An aspartate in a loop just beyond a helix is the landmark of this site on a bacterial acetyltransferase. The helix offers leucines, a tryptophan and an arginine, and nearby strands and loops complete the surface. The binder is a nanobody. All structures here are models, and every binding outcome is computed from them rather than measured.

Target sequence: MGPGAIVTVMKLVGTRPIHTDRLVLRRWSVDDAQQMYDNLASDTEATRFVTWPPHPNVDATRLLLTGWVRGYDDPATFNWAVWLDEVIIGQIAVVDVDTRVNLAELGYCLGKRWWNHGYATETVKAVMSYLLDTAQVNKVEARHDPANIASGRVMENAGMVIEGLRRACVMDSCGPRDSQYHGLLRSEWRGQQADD

Starting nanobody: QVQLQESGGGLVQAGGSLRLSCTASGRTSSIYDMGWFRQAPGKEREFVATVSRTGAIIDYADSVKGRFTISRDNAKNTVYLQMNSLKPEDTAVYYCAANSLYYGTVAEFYQYWGQGTQVTVSS

Predicted starting complex, target first:
């Protein structure tokens, strides 16, 4: 390493509460099961892009949350419930971490009733700021199906840069599918903060 | 795009020991927890043990506590199950499983599965 080089090391700060203009991002609790089920987990469309399957009943949701709550004992867990006032409207989490390059990949979903209100962009911006500033990751990335134009706009509006289409890089029930990637470096994020 | 490959199964006499290994390949950075499940003929797949990415969370099924030890080597993308004081009831196919978040003991929430390795404990 040459003179003057700065090395950023990811800090394992876990899931801390985040407040935005309209939203509160906080840890899941087992008591959230009914709202999560009603607003997110029971709907195939709402769960298309999450890492967990749609739930057949609220008991499945409660079992999942029991595991997630235990998961907070590990400081590498980044997993938030998204609250609008007294209502859970979504989830955002780190779904992939590459510690060699200090990169975190976000996954998020909101219930269909809360789409098109800017809530997704607000959520993604808040978690990117937390990861880039507090956790000091070098890069945040997210991906979406190329046909999902709305997700692409969310990522761009949150300040992410289009990075490219990766062909046949994810598997679904119909075979390999393409994925569109967006990312933001910590240095780029600092430049954006100057415009706020 | 994670593949899991188990090894180390076999035939052992009651009271004996075996060590299972499971190596992950592919997009291994997406793996958060790794663990073991088992399935005896005619029975449902049951939880054995899990360990989180940092090792901060380790869980065991009650039936194996004190006899089995799970450990993880992230440099090798490998999880191990040391099985001591083996009983005929431990006879099963042992499956490695992995996920991107901690899901605990519920098999149906795990995303990635190995093909299994047979453990047979003779009396």
């Amino acid at each position: 390493m040459g003179p003057g080089a700065i090395v950023t090391v990811m800090k394992l700060v876990g899931t801390r509460p985040i407040h935005t203009d309209r939203l509160v991002l906080r840890r899941w609790s087992v008591d959230d099961a009914q709202q999560m089920y009603d607003n997110l987990a029971s709907d195939t469309e709402a769960t298309r892009f999450v890492t967990w399957p749609p739930h057949p009943n609220v008991d499945a949701t409660r079992l999942l949350l029991t595991g997630w709550v235990r998961g907070y004992d590990d400081p590498a867990t980044f997993n938030w419930a998204v609250w609008l006032d007294e209502v859970i409207i979504g989830q955002i989490a780190v779904v992939d971490v590459d510690t060699r390059v200090n990169l975190a990949e976000l996954g998020y979903c909101l219930g269909k009733r809360w789409w098109n209100h800017g809530y997704a962009t607000e959520t993604v911006k808040a978690v990117m700021s937390y990861l880039l500033d507090t956790a000091q990751v070098n890069k945040v990335e997210a991906r979406h199906d190329p046909a999902n134009i709305a997700s692409g706009r969310v990522m761009e509006n949150a300040g992410m840069v289009i990075e490219g289409l990766r062909r046949a890089c994810v598997m679904d029930s119909c075979g390999p599918r393409d994925s569109q990637y967006h990312g933001l470096l910590r240095s780029e994020w600092r430049g954006q903060q100057a415009d706020d | 795009q994670v593949q899991l490959q188990e090894s180390g199964g076999g035939l052992v006499q009651a009271g004996g020991s075996l060590r299972l290994s499971c190596t992950a390949s592919g997009r291994t950075s997406s793996i958060y927890d790794m663990g073991w499940f088992r399935q005896a003929p005619g029975k449902e797949r049951e939880f054995v043990a899990t360990v989180s990415r940092t090792g901060a969370i380790i869980d065991y099924a009650d039936s194996v506590k004190g006899r089995f030890t799970i450990s993880r080597d992230n440099a090798k993308n490998t999880v191990y199950l040391q099985m001591n004081s083996l009983k005929p009831e431990d006879t099963a196919v042992y499956y490695c499983a992995a996920n991107s978040l901690y899901y605990g003991t519920v098999a149906e929430f795990y995303q990635y599965w190995g093909q299994g390795t047979q453990v047979t404990v003779s009396s």

Residues are numbered sequentially along each chain, with no antibody numbering scheme. At the start, the binder's CDR2 surrounds that aspartate, target Asp74, while CDR1 reaches toward target Asp96 and Asp98 and CDR3 lies along the helix. Each variant is made from, and compared with, the parent sequence, meaning the best design so far.

If I57G is made, does predicted binding suffer?

Result: Yes, severely. Binder Ile57, in CDR2, packs against target Arg70, Gly71, Asp73 and Asp74 at the end of the helix. With glycine there, the model cannot place the binder reliably. The branched side chain probably fills the space over target Gly71, whereas glycine leaves a gap and loosens the backbone. The parent sequence stays.

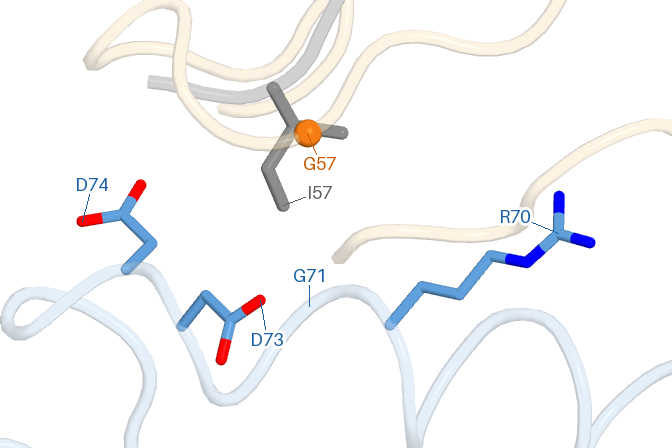
Binder edit I57G beside target Arg70, Gly71, Asp73 and Asp74, with the old side chain gray, the new one orange and target residues blue. Each close-up shows one of several predicted models, with close polar atoms joined by dashes; the discussion ignores those that don't recur across predictions.

Is the I57Y+Q111S variant worth pursuing for binding?

Result: No, it is predicted to bind worse. Tyrosine puts a long, flat ring where binder Ile57 meets the helix, and serine shortens CDR3 Gln111, which only grazes target Thr51. No dependable pose emerges. The ring may fit poorly, but the two edits cannot be separated, and neither is kept.

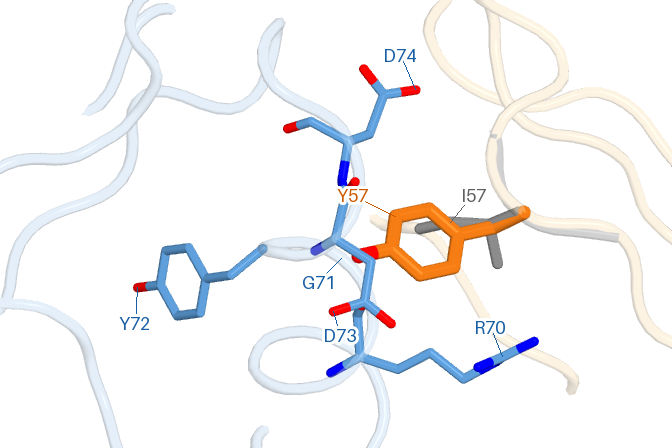
I57Y near target Arg70, Gly71, Tyr72, Asp73 and Asp74, with the variant laid onto the earlier pose.

Suppose Y32Q+Y103Q is introduced. What happens to binding?

Result: Predicted binding increases. In CDR1, binder Tyr32 hydrogen-bonds to target Asp74 and Thr77 and rests on Ala76, whereas Gln32 only brushes them. In CDR3, Tyr103 hydrogen-bonds to target Thr51 and packs on Trp52, Leu64 and Trp68. Gln103 still leans on Leu64, but hydrogen-bonds to Trp68 and the backbone of Leu63 and Leu64.

Binder Ser52 also gains packing on target Asp74, and binder Leu101 on target Asn79. The slimmer amides may let the loops settle closer, though the credit belongs to the pair. This becomes the parent sequence.

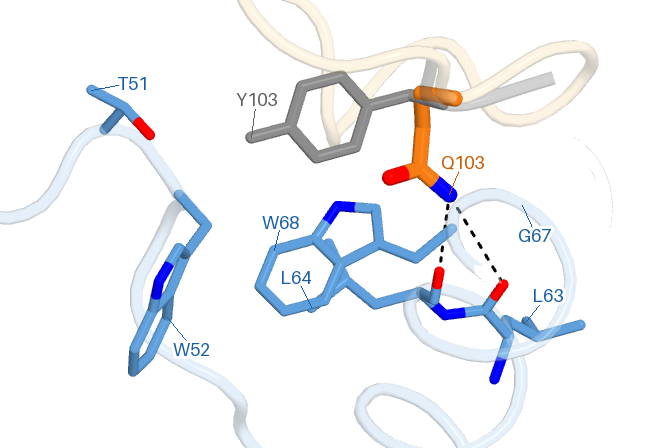
Y103Q among target Thr51, Trp52, Leu63, Leu64, Gly67 and Trp68.

Does S52N+Q111L weaken or strengthen the binder's grip?

Result: It greatly weakens the predicted grip. Binder Ser52, in CDR2, hydrogen-bonds to target Asp74 and sits close against it, while Gln111 hardly reaches target Thr51. The variant has no well-defined pose. Asparagine may be too long for the serine's place, although the hydrophobic Leu111 could also contribute. Both edits are dropped.

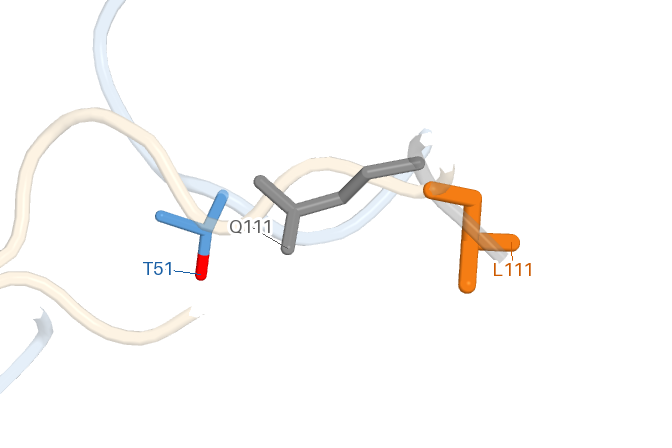
Q111L near target Thr51, with the variant laid onto the earlier pose.

If E108Q is made, does predicted binding suffer?

Result: No, it improves. Binder Glu108, in CDR3, has no lasting contact with the target, and Gln108 merely skims target Leu63. Elsewhere, binder Val106 packs on Leu63, and the backbone of binder Arg53 gains a hydrogen bond to target Asp74. Removing a charge beside a hydrophobic patch plausibly lowers the cost of shedding water there. E108Q joins the parent sequence.

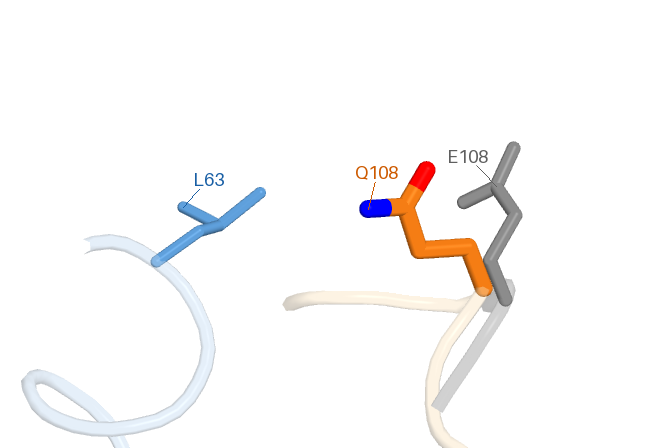
E108Q next to target Leu63.

Is the S29F+I58T variant worth pursuing for binding?

Result: Yes, it is predicted to bind better. Binder Ser29, in CDR1, hydrogen-bonds to target Asp96, pairs backbone to backbone with Val97 and touches Asp98. Phe29 instead packs on target Arg100, whose flat guanidinium and long stem suit a ring, and its backbone bonds to Asp98. In CDR2, Ile58 scarcely meets target Arg70, whereas Thr58 hydrogen-bonds to it through its backbone.

Binder Arg53 gains packing on target Ala76. The gain comes even though binder Arg27 loses its salt bridges to target Asp96 and Glu105, and binder Asp33 nears the similarly charged target Asp74. Either edit could be responsible, and both are carried forward.

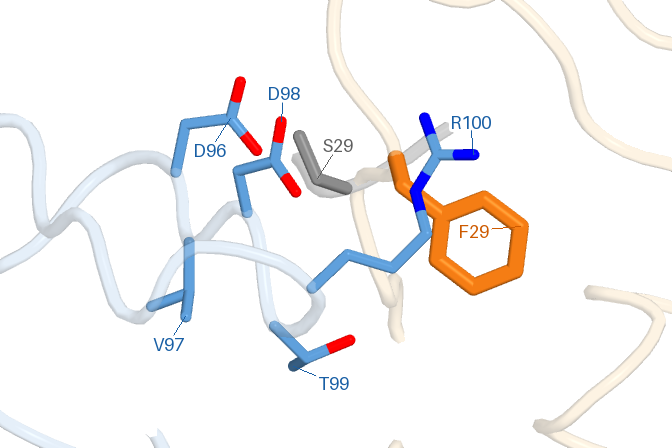
S29F beside target Asp96, Val97, Asp98, Thr99 and Arg100.

Suppose D59K is introduced. What happens to binding?

Result: Predicted binding decreases. Binder Asp59, at the edge of CDR2, forms a salt bridge with target Arg70. Lysine lies against that arginine but brings positive charges together, and binder Thr58 and Tyr102 lose their hold on Arg70 too. Repulsion is the likely cause, and new salt bridges from binder Arg27 do not compensate. Asp59 stays.

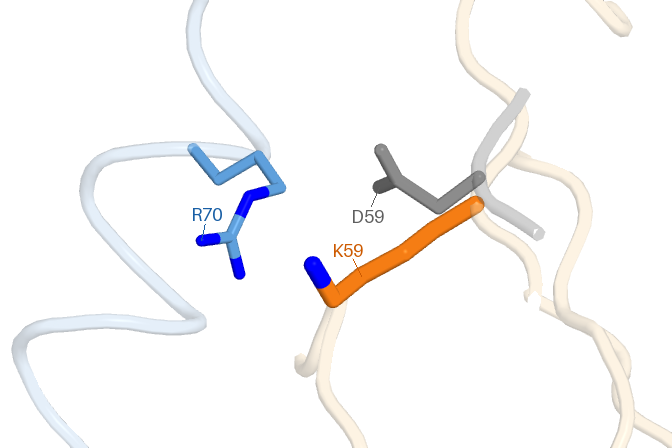
D59K facing target Arg70.

Does F29Q weaken or strengthen the binder's grip?

Result: It sharply weakens the predicted grip. Binder Gln29 hydrogen-bonds to target Thr99 and the backbone of Asp98 and Thr99, but gives up the packing of Phe29 on target Arg100. Binder Arg53 also leaves target Ala76. Exposed hydrogen bonds compete with water, so they are probably a poor exchange for nonpolar contact here. The parent sequence keeps Phe29.

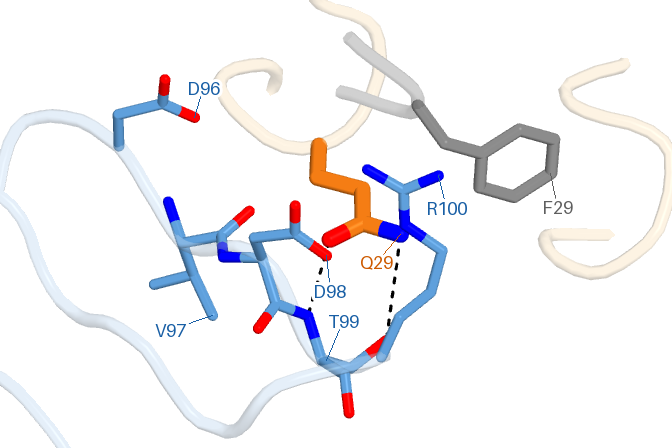
F29Q beside target Asp96 through Arg100, with the old binder laid onto the new pose.

If N99R is made, does predicted binding suffer?

Result: Yes, heavily. Neither asparagine nor arginine at this CDR3 position keeps steady contact with the target. Binder Thr58 loses its backbone bond to target Arg70, but the contacts do not explain so large a fall. A long, charged side chain may disturb the shape of the loop. The edit is discarded.

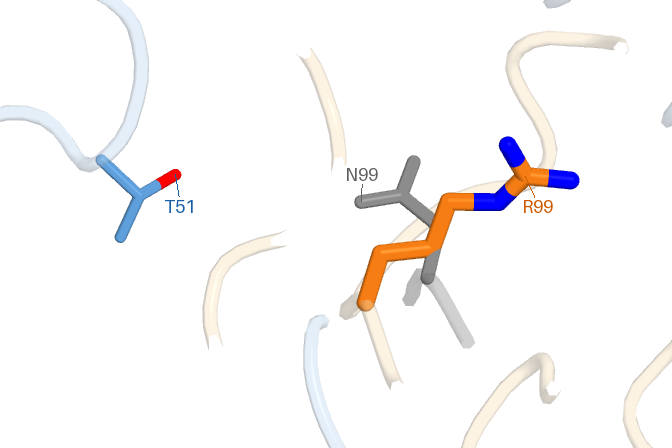
N99R shown with target Thr51.

Is the Y102R variant worth pursuing for binding?

Result: No, it is predicted to bind far worse. Binder Tyr102, in CDR3, lays its ring on target Arg70 and Gly71, and with arginine the model finds no convincing placement. The edit removes a flat packing surface and adds positive charge near Arg70, either of which could unsettle the interface. Tyr102 remains.

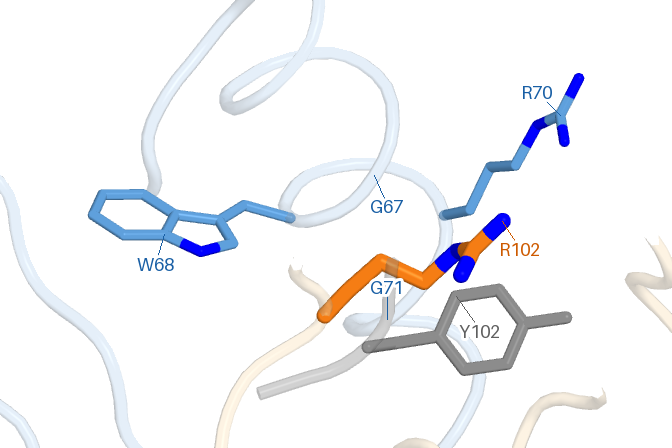
Y102R near target Gly67, Trp68, Arg70 and Gly71.

Suppose D59S+V106E is introduced. What happens to binding?

Result: Predicted binding stays about the same. Binder Ser59 gives up the salt bridge and only brushes target Arg70. In CDR3, Glu106 packs on target Leu63 as valine does, presumably through its carbon stem. Binder Tyr102 trades target Arg70 for Leu64 and Gly67. The salt bridge therefore looks dispensable, unless the other edit offsets its loss. The parent sequence is unchanged.

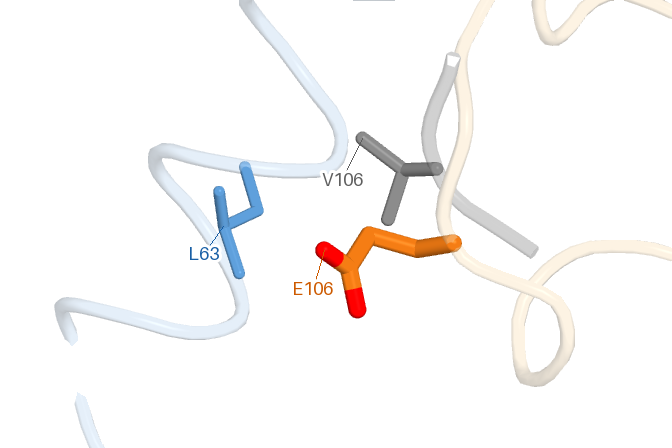
V106E against target Leu63.

Does I57E+L101N weaken or strengthen the binder's grip?

Result: It weakens the predicted grip drastically. Binder Ile57 covers the end of the helix, and CDR3 Leu101 nestles against target Trp68, Asn79 and Ala93. With both made polar, no trustworthy pose remains. Glutamate would bring negative charge near target Asp73 and Asp74, and asparagine would put an amide into a largely nonpolar niche. Either could be costly, and neither is retained.

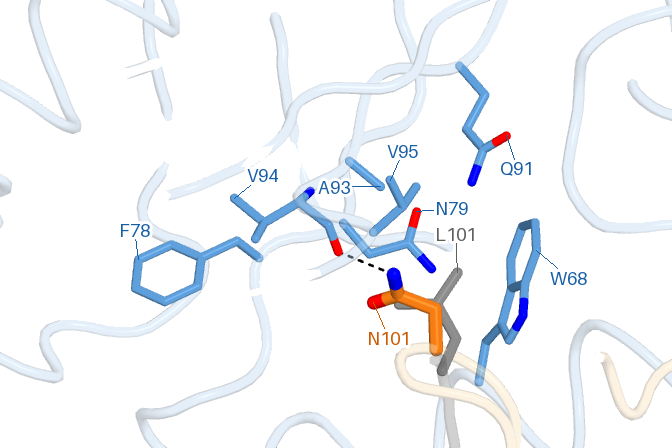
L101N among target Trp68, Phe78, Asn79, Gln91, Ala93, Val94 and Val95.

If F29P+T54L is made, does predicted binding suffer?

Result: Yes, it declines. Binder Pro29 keeps the packing on target Arg100 but loses the backbone bond to Asp98. In CDR2, Thr54 hydrogen-bonds to target Asp74 through both hydroxyl and backbone, whereas Leu54 only packs on Ala76. Binder Arg53 loses its backbone bond to Asp74 as well. Stripping partners from that carboxylate is a plausible cause, though this pair alone cannot establish it. The variant is set aside.

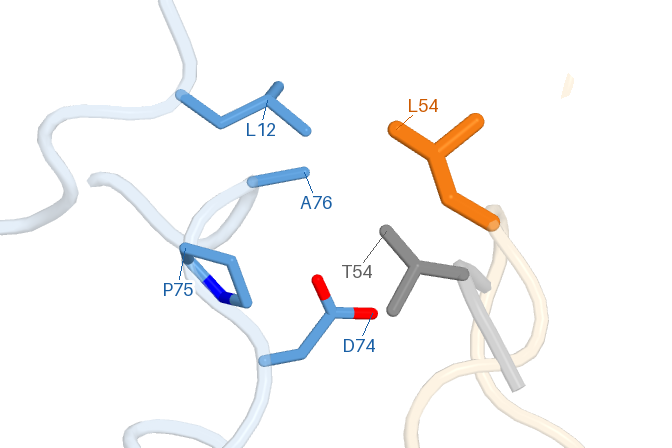
T54L near target Leu12, Asp74, Pro75 and Ala76.

Is the S52H variant worth pursuing for binding?

Result: No, it is predicted to bind much worse. Binder His52 still touches target Asp74 but lacks the serine's hydrogen bond. The whole pose shifts, taking binder Arg53 off Asp74 and binder Phe29 off target Arg100. Together with the earlier variant carrying asparagine, this suggests there is room only for a small donor. Ser52 stays.

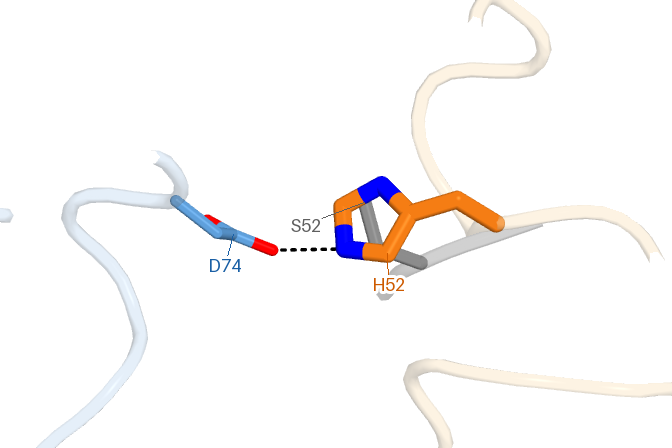
S52H beside target Asp74.

Suppose F29P is introduced alone. What happens to binding?

Result: Predicted binding holds roughly steady. Binder Pro29 packs on target Arg100 without the backbone bond to Asp98, so nonpolar contact seems to matter more than that bond or an aromatic ring. This also points to T54L as the likely source of the decline with F29P+T54L. With no gain, Phe29 is kept.

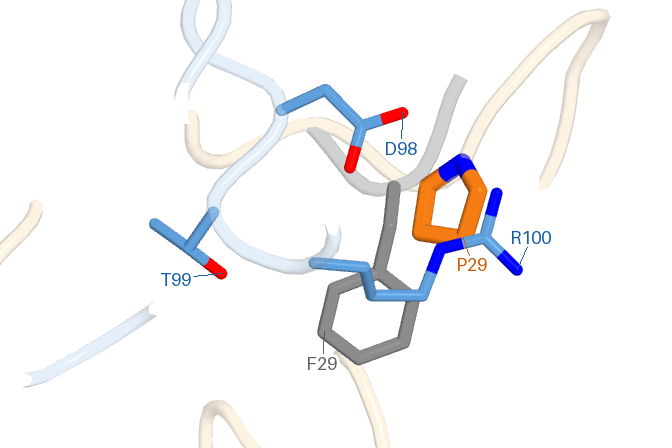
F29P beside target Asp98, Thr99 and Arg100.

Does F29S+Q103A weaken or strengthen the binder's grip?

Result: It greatly weakens the predicted grip. Binder Ser29 recovers its original bonds to target Asp96 and Val97 but abandons Arg100. Binder Gln103, which in this parent sequence only skims target Leu64, Gly67 and Trp68, becomes an alanine with no stable contact. The loss resembles that with F29Q, although the shortened CDR3 side chain may add to it. Neither edit is adopted.

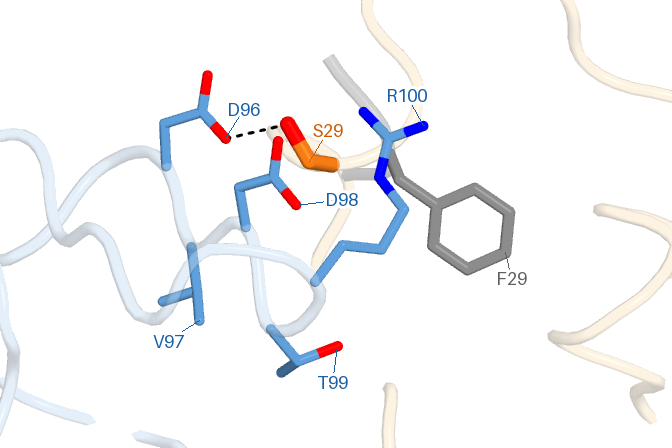
F29S, from F29S+Q103A, beside target Asp96 through Arg100.

If F29S+Q111R is made, does predicted binding suffer?

Result: Yes, by a wide margin. Binder Ser29 again trades target Arg100 for Asp96 and Val97, while Arg111 grazes target Thr51 much as glutamine does. Binder Arg27 regains its salt bridges to target Asp96 and Glu105, without rescuing the variant. Lost packing at binder position 29 is the common suspect, though F29S is never tried alone. The parent sequence stands.

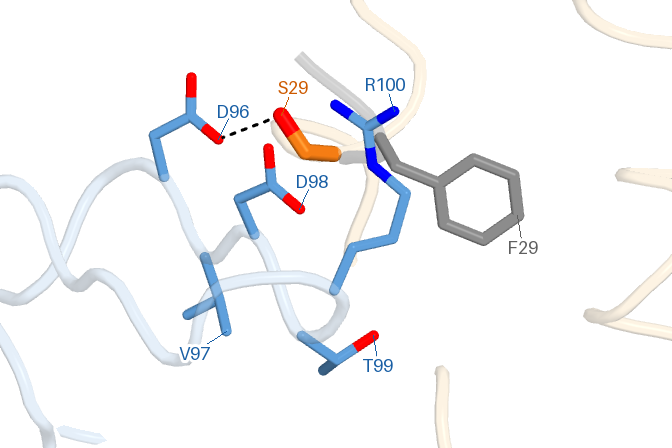
F29S, from F29S+Q111R, beside target Asp96 through Arg100.

The best design overall carries S29F+Y32Q+I58T+Y103Q+E108Q. It is predicted to bind far better than the starting nanobody, and its interface is modelled with confidence.

Final nanobody: QVQLQESGGGLVQAGGSLRLSCTASGRTFSIQDMGWFRQAPGKEREFVATVSRTGAITDYADSVKGRFTISRDNAKNTVYLQMNSLKPEDTAVYYCAANSLYQGTVAQFYQYWGQGTQVTVSS

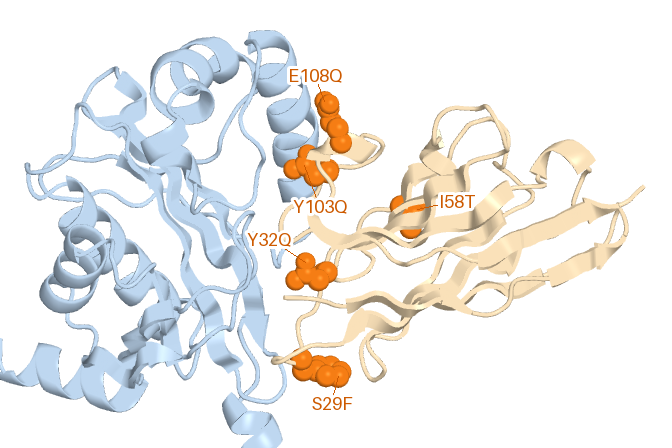
The whole final complex, with the target pale blue, the binder pale orange and side chains that differ from the start as orange spheres.

What does this target want from a binder? The predictions favor small hydroxyl side chains around target Asp74, supplied by binder Ser52 and Thr54, with isoleucine at binder position 57 covering the end of the helix. In CDR3 they favor keeping Tyr102 over target Arg70 and Gly71, Asn99 within the loop, and a neutral glutamine at 108. Keeping Leu101 against target Trp68 also looks prudent, though it is never changed alone. In CDR1 they favor a nonpolar ring at 29, phenylalanine or proline, against target Arg100. Binder Gln32, Gln103 and Thr58 are supported only as members of pairs.

The predictions argue against positive charge near target Arg70, extra bulk at binder position 52 and loss of the side chain at 57. They also disfavor trading packing at 29 for polar contacts, even when new hydrogen bonds and salt bridges come with the exchange.